# Reshaping a nanobody against a DUF3253 protein

We begin with a 118-residue nanobody that rests all three CDR loops against a DUF3253 domain-containing protein from Flavobacteriales. No experiment stands behind these structures or binding outcomes; all are computed predictions.

Target: MKNISTTIMKFAESRGLEKTFCPSEVARELFPETWRKEMERVRLEADKLVKAKKIEVVQKGVVQSKLPSQLTGPIRLRISHN

Starting nanobody: EVQLVESGGGLVQAGGSLRLSCAASGSTSGRFLMRWYRQAPGKQRELVASILSNGNIGYVDSVKGRFTISRDNAENTLYLQMNSLKPEDTAVYYCWDLVLTDSVNDYWGQGTQVTVSS

Co-folded model of the target and the binder:
């Protein structure tokens, strides 16, 4: 639990201020054998970071106003520019 | 917990320069993202410049080429060198620090006033 949020931020740091990463990279890092089952949890933790304006969610190249858990299909995350 | 103290603000004529400092103290391990923000009277606080722990740097367009963010990790100090100052740069400048431990926490300084006269 406590590792999901900080791992999200570590991936964001490694990508820098502009590049995005996929939430599945976080899931694969933390839960290598069960990562698909953990994807909803990862999106829910990402929601908290978006609400706190630490990260933003991007879909098809566009920053979204919906939360990671409210979006269907592939999403990407990055450091918030706010 | 991290404490941030800004210094170096003041009154300067347009075209002049100032260097702001932000000294960090307390539990400074895990420092991850450091920023300068500014807030002019009656306006929302806005991002000015960012520096990541890996050295990646970003600026808002209005200050590019005039402002330089930097840091001294040994002294836990963040700097903003402000050149070619304009009256529209008049604001309270805040440093901000994001610290990554087993949680994600941010900290604000109290701010330092910069006033640029025409």
């Amino acid at each position: 639990m406590k590792n999901i949020s900080t791992t999200i931020m570590k991936f964001a740091e490694s990508r820098g201020l502009e590049k995005t990463f996929c939430p599945s990279e976080v899931a694969r890092e933390l839960f290598p054998e069960t990562w698909r089952k953990e994807m909803e949890r990862v999106r829910l933790e990402a929601d908290k970071l978006v609400k706190a304006k630490k990260i933003e969610v991007v879909q098809k190249g566009v920053v979204q106003s919906k939360l990671p858990s409210q979006l269907t299909g592939p999403i990407r995350l990055r450091i918030s520019h706010n | 917990e991290v404490q941030l103290v800004e210094s170096g603000g003041g009154l300067v004529q347009a075209g002049g320069s100032l260097r702001l400092s932000c000294a960090a103290s307390g539990s400074t391990s895990g420092r991850f993202l450091m920023r300068w923000y500014r807030q002019a009277p009656g306006k929302q606080r806005e991002l000015v410049a960012s520096i990541l722990s890996n050295g990646n740097i970003g600026y808002v367009d209005s200050v590019k080429g005039r402002f330089t963010i930097s840091r001294d990790n040994a002294e836990n100090t963040l700097y903003l060198q402000m050149n070619s100052l304009k009256p529209e740069d008049t604001a309270v400048y805040y440093c901000w620090d994001l610290v990554l431990t087993d949680s994600v926490n941010d900290y604000w300084g109290q701010g330092t006033q910069v006033t640029v006269s025409s």

Numbering is sequential along each chain, with no antibody scheme applied. In CDR1, Phe32 lies against target Met9, Glu13 and Ile79, while Arg35 hydrogen-bonds to the target's Ser80 backbone. CDR2 covers target Glu13, Gly16 and Leu17. In CDR3, Val104 nestles among target Thr6, Met9 and Leu49, and Asp106 forms a salt bridge with target Lys54.

Each variant is built on the best design so far, which we call the template.

## 1. Leu52 to Phe, Asp102 to Pro

With Leu52 to Phe in CDR2 and Asp102 to Pro in CDR3 installed, the nanobody is predicted to be a better binder. Phe52 keeps target Gly16 and trades Leu17 for Glu13 and Ile79. Where Asp102 only grazes target Thr6, Pro102 makes a backbone hydrogen bond to Asn3, perhaps by stiffening the loop. We cannot credit either substitution alone, and both enter the template.

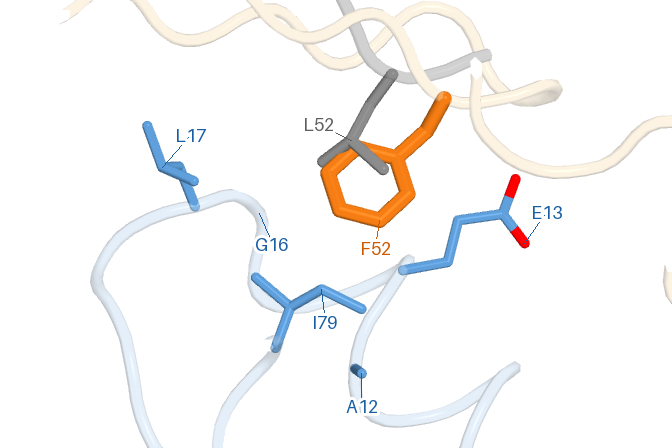
Leu52 to Phe, with the old side chain gray, the new one orange, and target residues including Glu13, Gly16, Leu17 and Ile79 blue. The close-ups each come from a single predicted structure, whose polar contacts are dashed; the discussion ignores those that don't recur across predictions.

## 2. Asn54 to Arg, Asp106 to Glu

Asn54 to Arg in CDR2 with Asp106 to Glu in CDR3 is expected to be detrimental to binding, relative to the template. Arg54 still touches target Glu13 but loses asparagine's hydrogen bond to that residue's backbone. Glu106 preserves the salt bridge to target Lys54. The lost bond is a plausible cause, though the longer acid could also matter. We keep neither.

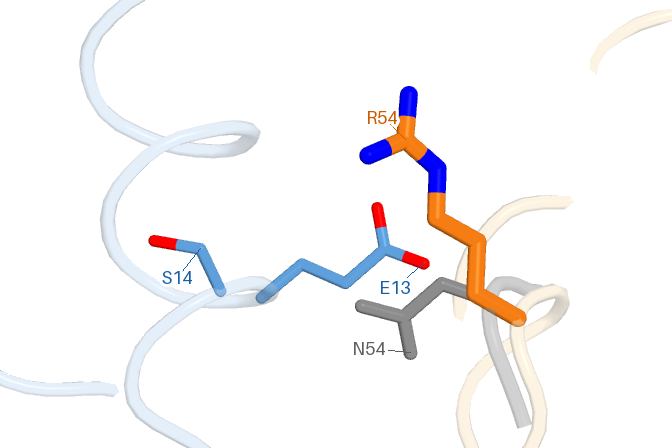
Asn54 to Arg beside target Glu13 and Ser14.

## 3. Phe32 to Val, Phe52 to Leu

When Phe32 to Val and Phe52 to Leu are modeled together, the complex is stabilized. Val32 gives up target Met9 and Lys10 and keeps Glu13. The restored Leu52 regains target Leu17, as do binder Ser50 and Asn56. Shedding the bulky rings may let CDR2 settle against that target loop. This becomes the template, with Pro102 still in place.

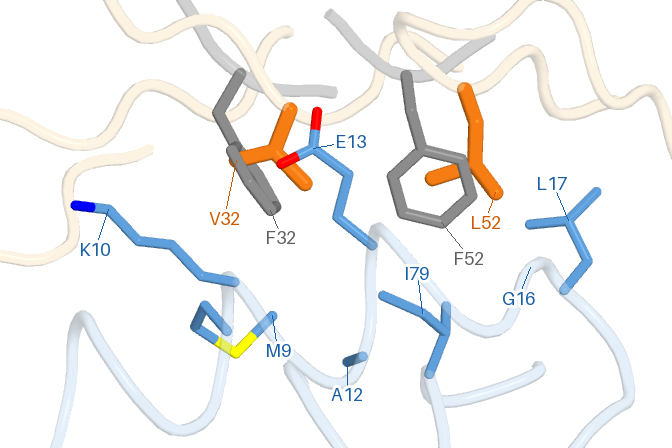
Phe32 to Val and Phe52 to Leu, with target Met9, Lys10, Glu13, Leu17 and Ile79.

## 4. Leu100 to Val

As for Leu100 to Val in CDR3, this variant is predicted to bind more loosely. Leucine lies across Met9 and Lys10 on the target helix, whereas valine meets Thr6 and Met9. Binder Leu52 also loses target Glu13. The shorter side chain seems to lack the reach for this stretch of helix, and Leu100 stays.

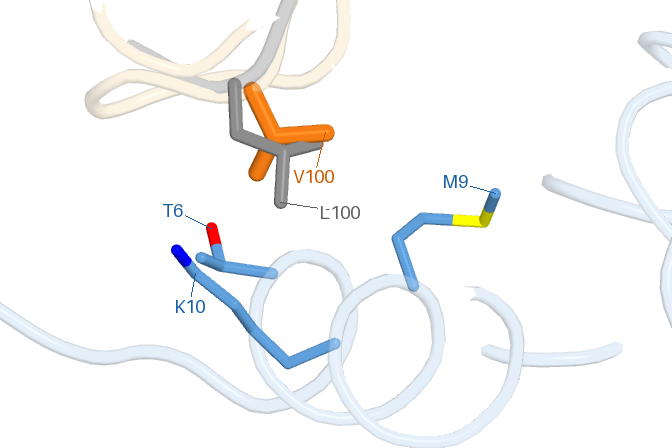
Leu100 to Val against target Thr6, Met9 and Lys10.

## 5. Leu52 to Asp

Here the binder changes through Leu52 to Asp, and its predicted affinity falls sharply. Leucine covers target Glu13, Gly16 and Leu17, but the variant cannot be placed reliably, so we have no new contacts to read. Presumably a carboxylate is unwelcome between an acidic residue and a hydrophobic one. We retain leucine.

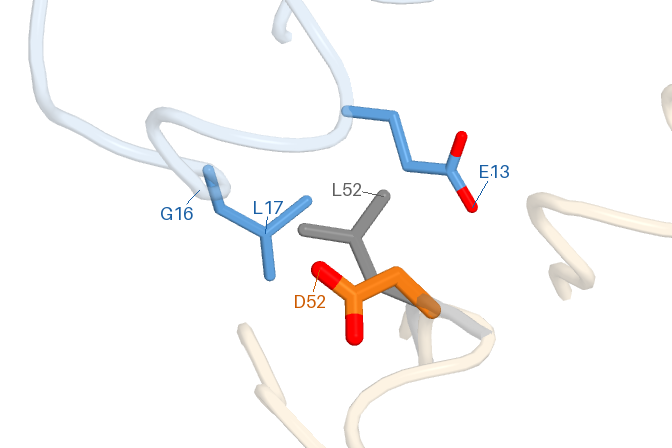
Leu52 to Asp, laid onto the template's pose, with target Glu13, Gly16 and Leu17.

## 6. Asn56 to Gly

With Asn56 to Gly installed in CDR2, the computed binding improves. Asparagine leans on target Leu17 and hydrogen-bonds to its backbone, while glycine hardly reaches it. Binder Ser53 also loses its hydrogen bond to target Glu13. These losses do not explain the gain, though glycine might ease backbone strain. Gly56 joins the template.

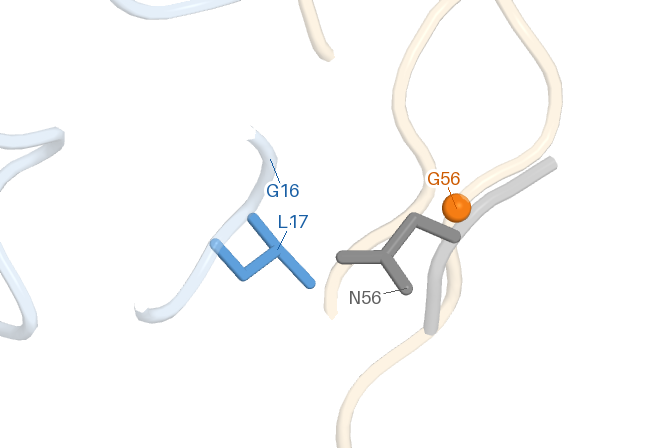
Asn56 to Gly near target Gly16 and Leu17.

## 7. Val32 to Phe, Val104 to Ile

Val32 to Phe with Val104 to Ile is predicted to be strongly detrimental to binding. Phe32 recovers target Met9. But where Val104 fits against target Ser5, Thr6, Met9 and Leu49, Ile104 holds only Ser5. Isoleucine may be too large to seat there, although the returning ring could share the blame. The template stands.

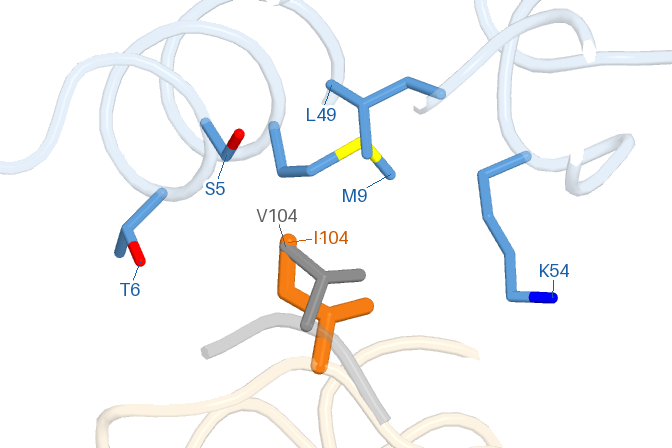
Val104 to Ile, with target Ser5, Thr6, Met9, Leu49 and Lys54.

## 8. Arg35 to Glu

When Arg35 to Glu is modeled in CDR1, the complex is severely destabilized, and no trustworthy arrangement emerges. Arginine can donate a hydrogen bond to the backbone of target Ser80. Glutamate cannot, and it reverses the charge, either of which might account for the result. Arg35 remains.

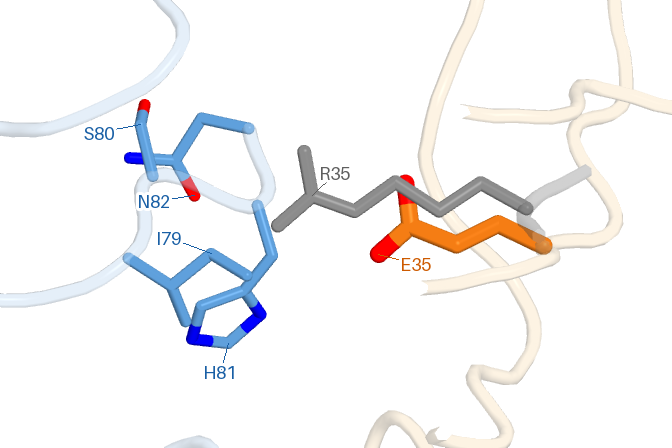
Arg35 to Glu, with target Ile79, Ser80, His81 and Asn82.

## 9. Val32 to Ser, Ser50 to Leu

Turning to Val32 to Ser in CDR1 with Ser50 to Leu in CDR2, we find much looser predicted binding. Ser32 replaces packing against target Glu13 with a hydrogen bond, and Leu50 touches target Leu17 as serine does. Other hydrogen bonds appear, yet binder Val104 loses target Met9 and Leu49. Extra polar contacts apparently fail to repay that hydrophobic loss. Neither substitution is kept.

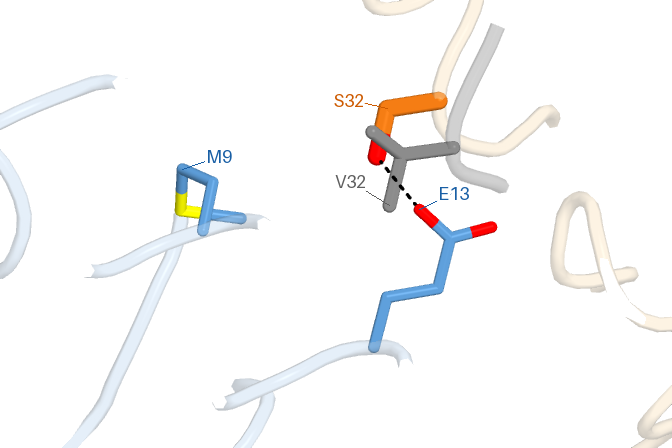
Val32 to Ser beside target Met9 and Glu13.

## 10. Thr101 to Ser

Next the binder changes through Thr101 to Ser, and its computed affinity falls. Neither side chain holds a steady contact with the target. However, binder Pro102 loses its backbone bond to target Asn3, and Val104 loses target Thr6. This suggests that threonine helps shape CDR3 for its neighbors, and it stays.

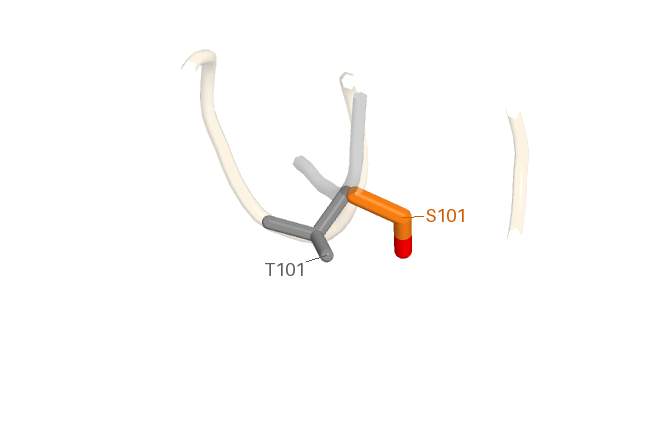
Thr101 to Ser, with no target residue close enough to draw.

## 11. Arg35 to Lys, Val104 to Leu

With Arg35 to Lys and Val104 to Leu installed, we expect a far poorer binder. Lys35 bonds to the target backbone at Asn82 instead of Ser80. Leu104 gains a backbone hydrogen bond to target Lys54 but loses Leu49, and binder Leu100 comes off target Met9. Both substitutions preserve chemical character, so shape probably matters at one site or both. The template is unchanged.

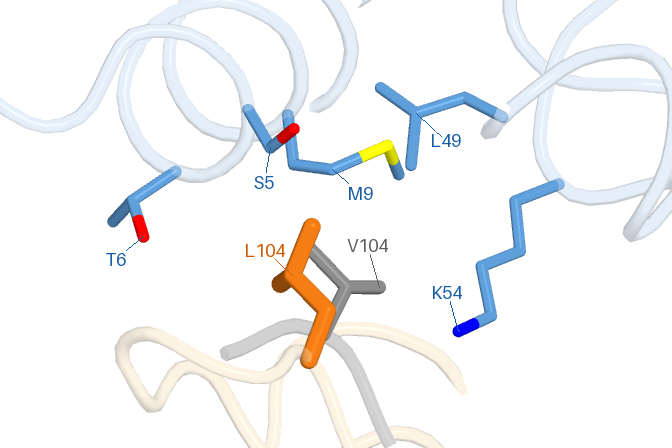
Val104 to Leu among target Ser5, Thr6, Met9, Leu49 and Lys54.

## 12. Ser103 to Asp

Ser103 to Asp in CDR3 is predicted to be roughly neutral for binding. Serine skims target Thr6, and aspartate skims Asn3 and Thr6, while binder Pro102 loses its bond to Asn3. This position seems peripheral enough to tolerate a charge. With no clear gain, serine stays.

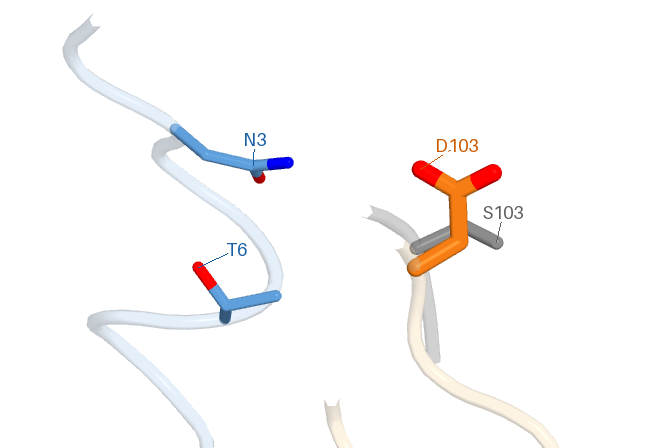
Ser103 to Asp near target Asn3 and Thr6.

## 13. Ser53 to Tyr

When Ser53 to Tyr is modeled in CDR2, the complex is destabilized. Both residues merely brush target Glu13, so the contacts offer no explanation. The ring adds bulk without finding a surface to cover, and we keep serine.

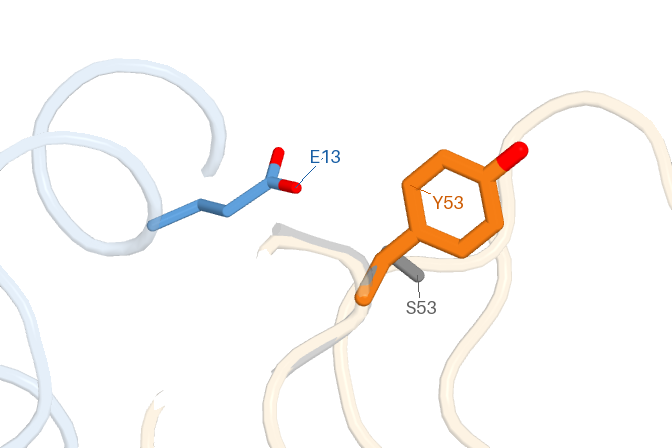
Ser53 to Tyr beside target Glu13.

## 14. Leu52 to Tyr, Asn54 to Arg

For Leu52 to Tyr with Asn54 to Arg, the prediction is far looser binding, with no dependable placement on the target. In the template, Leu52 covers target Glu13, Gly16 and Leu17, and Asn54 bonds to the Glu13 backbone. Larger side chains may crowd this patch, but we cannot separate their effects. Both are dropped.

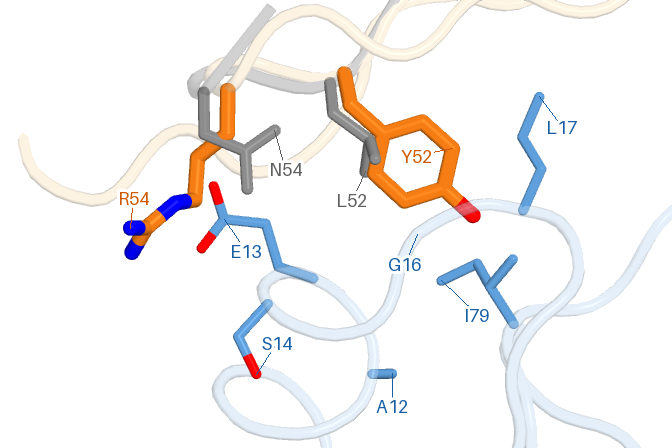
Leu52 to Tyr and Asn54 to Arg, with target Glu13, Ser14, Gly16, Leu17 and Ile79.

## 15. Ser50 to Gln

Now the binder changes through Ser50 to Gln, and its predicted affinity rises. Glutamine keeps the contact with target Leu17 and adds a hydrogen bond to the Ser80 backbone, probably thanks to its longer reach. Binder Arg35 gains a bond to the backbone of target Lys53, Leu52 reaches target Ile79, and Val104 reaches target Lys54. Framework Tyr37 lets go of target Asn82, apparently an affordable loss. Gln50 enters the template.

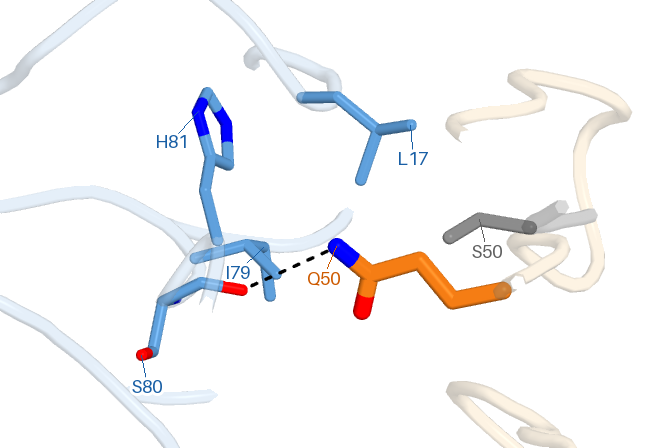
Ser50 to Gln, with target Leu17, Ile79, Ser80 and His81.

## 16. Val104 to Asp

With Val104 to Asp installed, the nanobody is predicted to bind far more weakly. Valine sits against target Ser5, Met9, Leu49 and Lys54, whereas aspartate makes no lasting contact. Burying a charge against methionine and leucine probably costs too much, even with a lysine nearby. Valine stays.

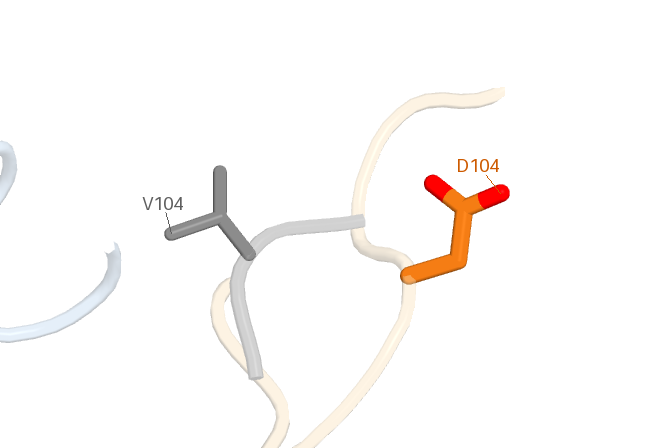
Val104 to Asp, with the old binder laid onto the new pose and no target residue close enough to draw.

## What this target wants

The best design overall is variant 15, predicted to bind far better than our starting nanobody, in a confidently modeled pose. It carries Phe32 to Val, Ser50 to Gln, Asn56 to Gly and Asp102 to Pro.

Final nanobody: EVQLVESGGGLVQAGGSLRLSCAASGSTSGRVLMRWYRQAPGKQRELVAQILSNGGIGYVDSVKGRFTISRDNAENTLYLQMNSLKPEDTAVYYCWDLVLTPSVNDYWGQGTQVTVSS

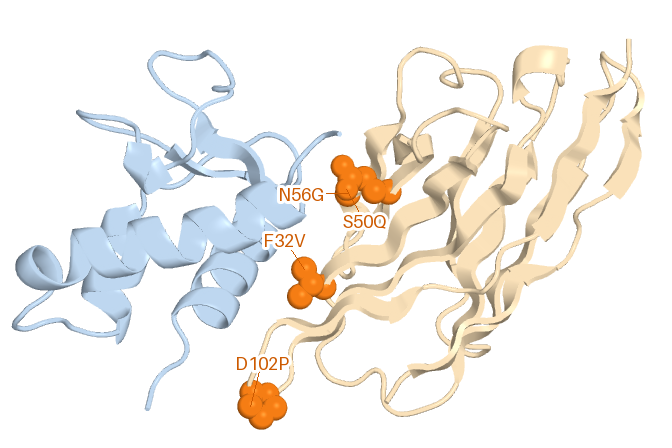
The whole final complex, with the target pale blue, the binder pale orange, and side chains that differ from the start as orange spheres.

The predictions favor modest hydrophobic side chains that fit closely: Val104 against target Met9 and Leu49, Leu100 along the helix at target Met9 and Lys10, and Leu52 over target Gly16, Leu17 and Ile79. Val32 and Pro102 belong to this design too, though neither is tested alone.

Around that packing, they favor hydrogen bonds to the target's backbone: Arg35 to Lys53 and Ser80, Gln50 to Ser80, and Asn54 to Glu13. Binder Trp96, Leu98 and Asp106 surround target Lys54, with the acid supplying a salt bridge. Gly56 and Thr101 are preferred despite little direct contact, possibly for loop shape.

Above all, the predictions argue against acids at binder positions 35, 52 and 104. They also disfavor trimming Leu100 to valine or enlarging Ser53 to tyrosine. From paired substitutions, and so less certainly, they warn against arginine at 54, tyrosine at 52, and side chains larger than valine at 104.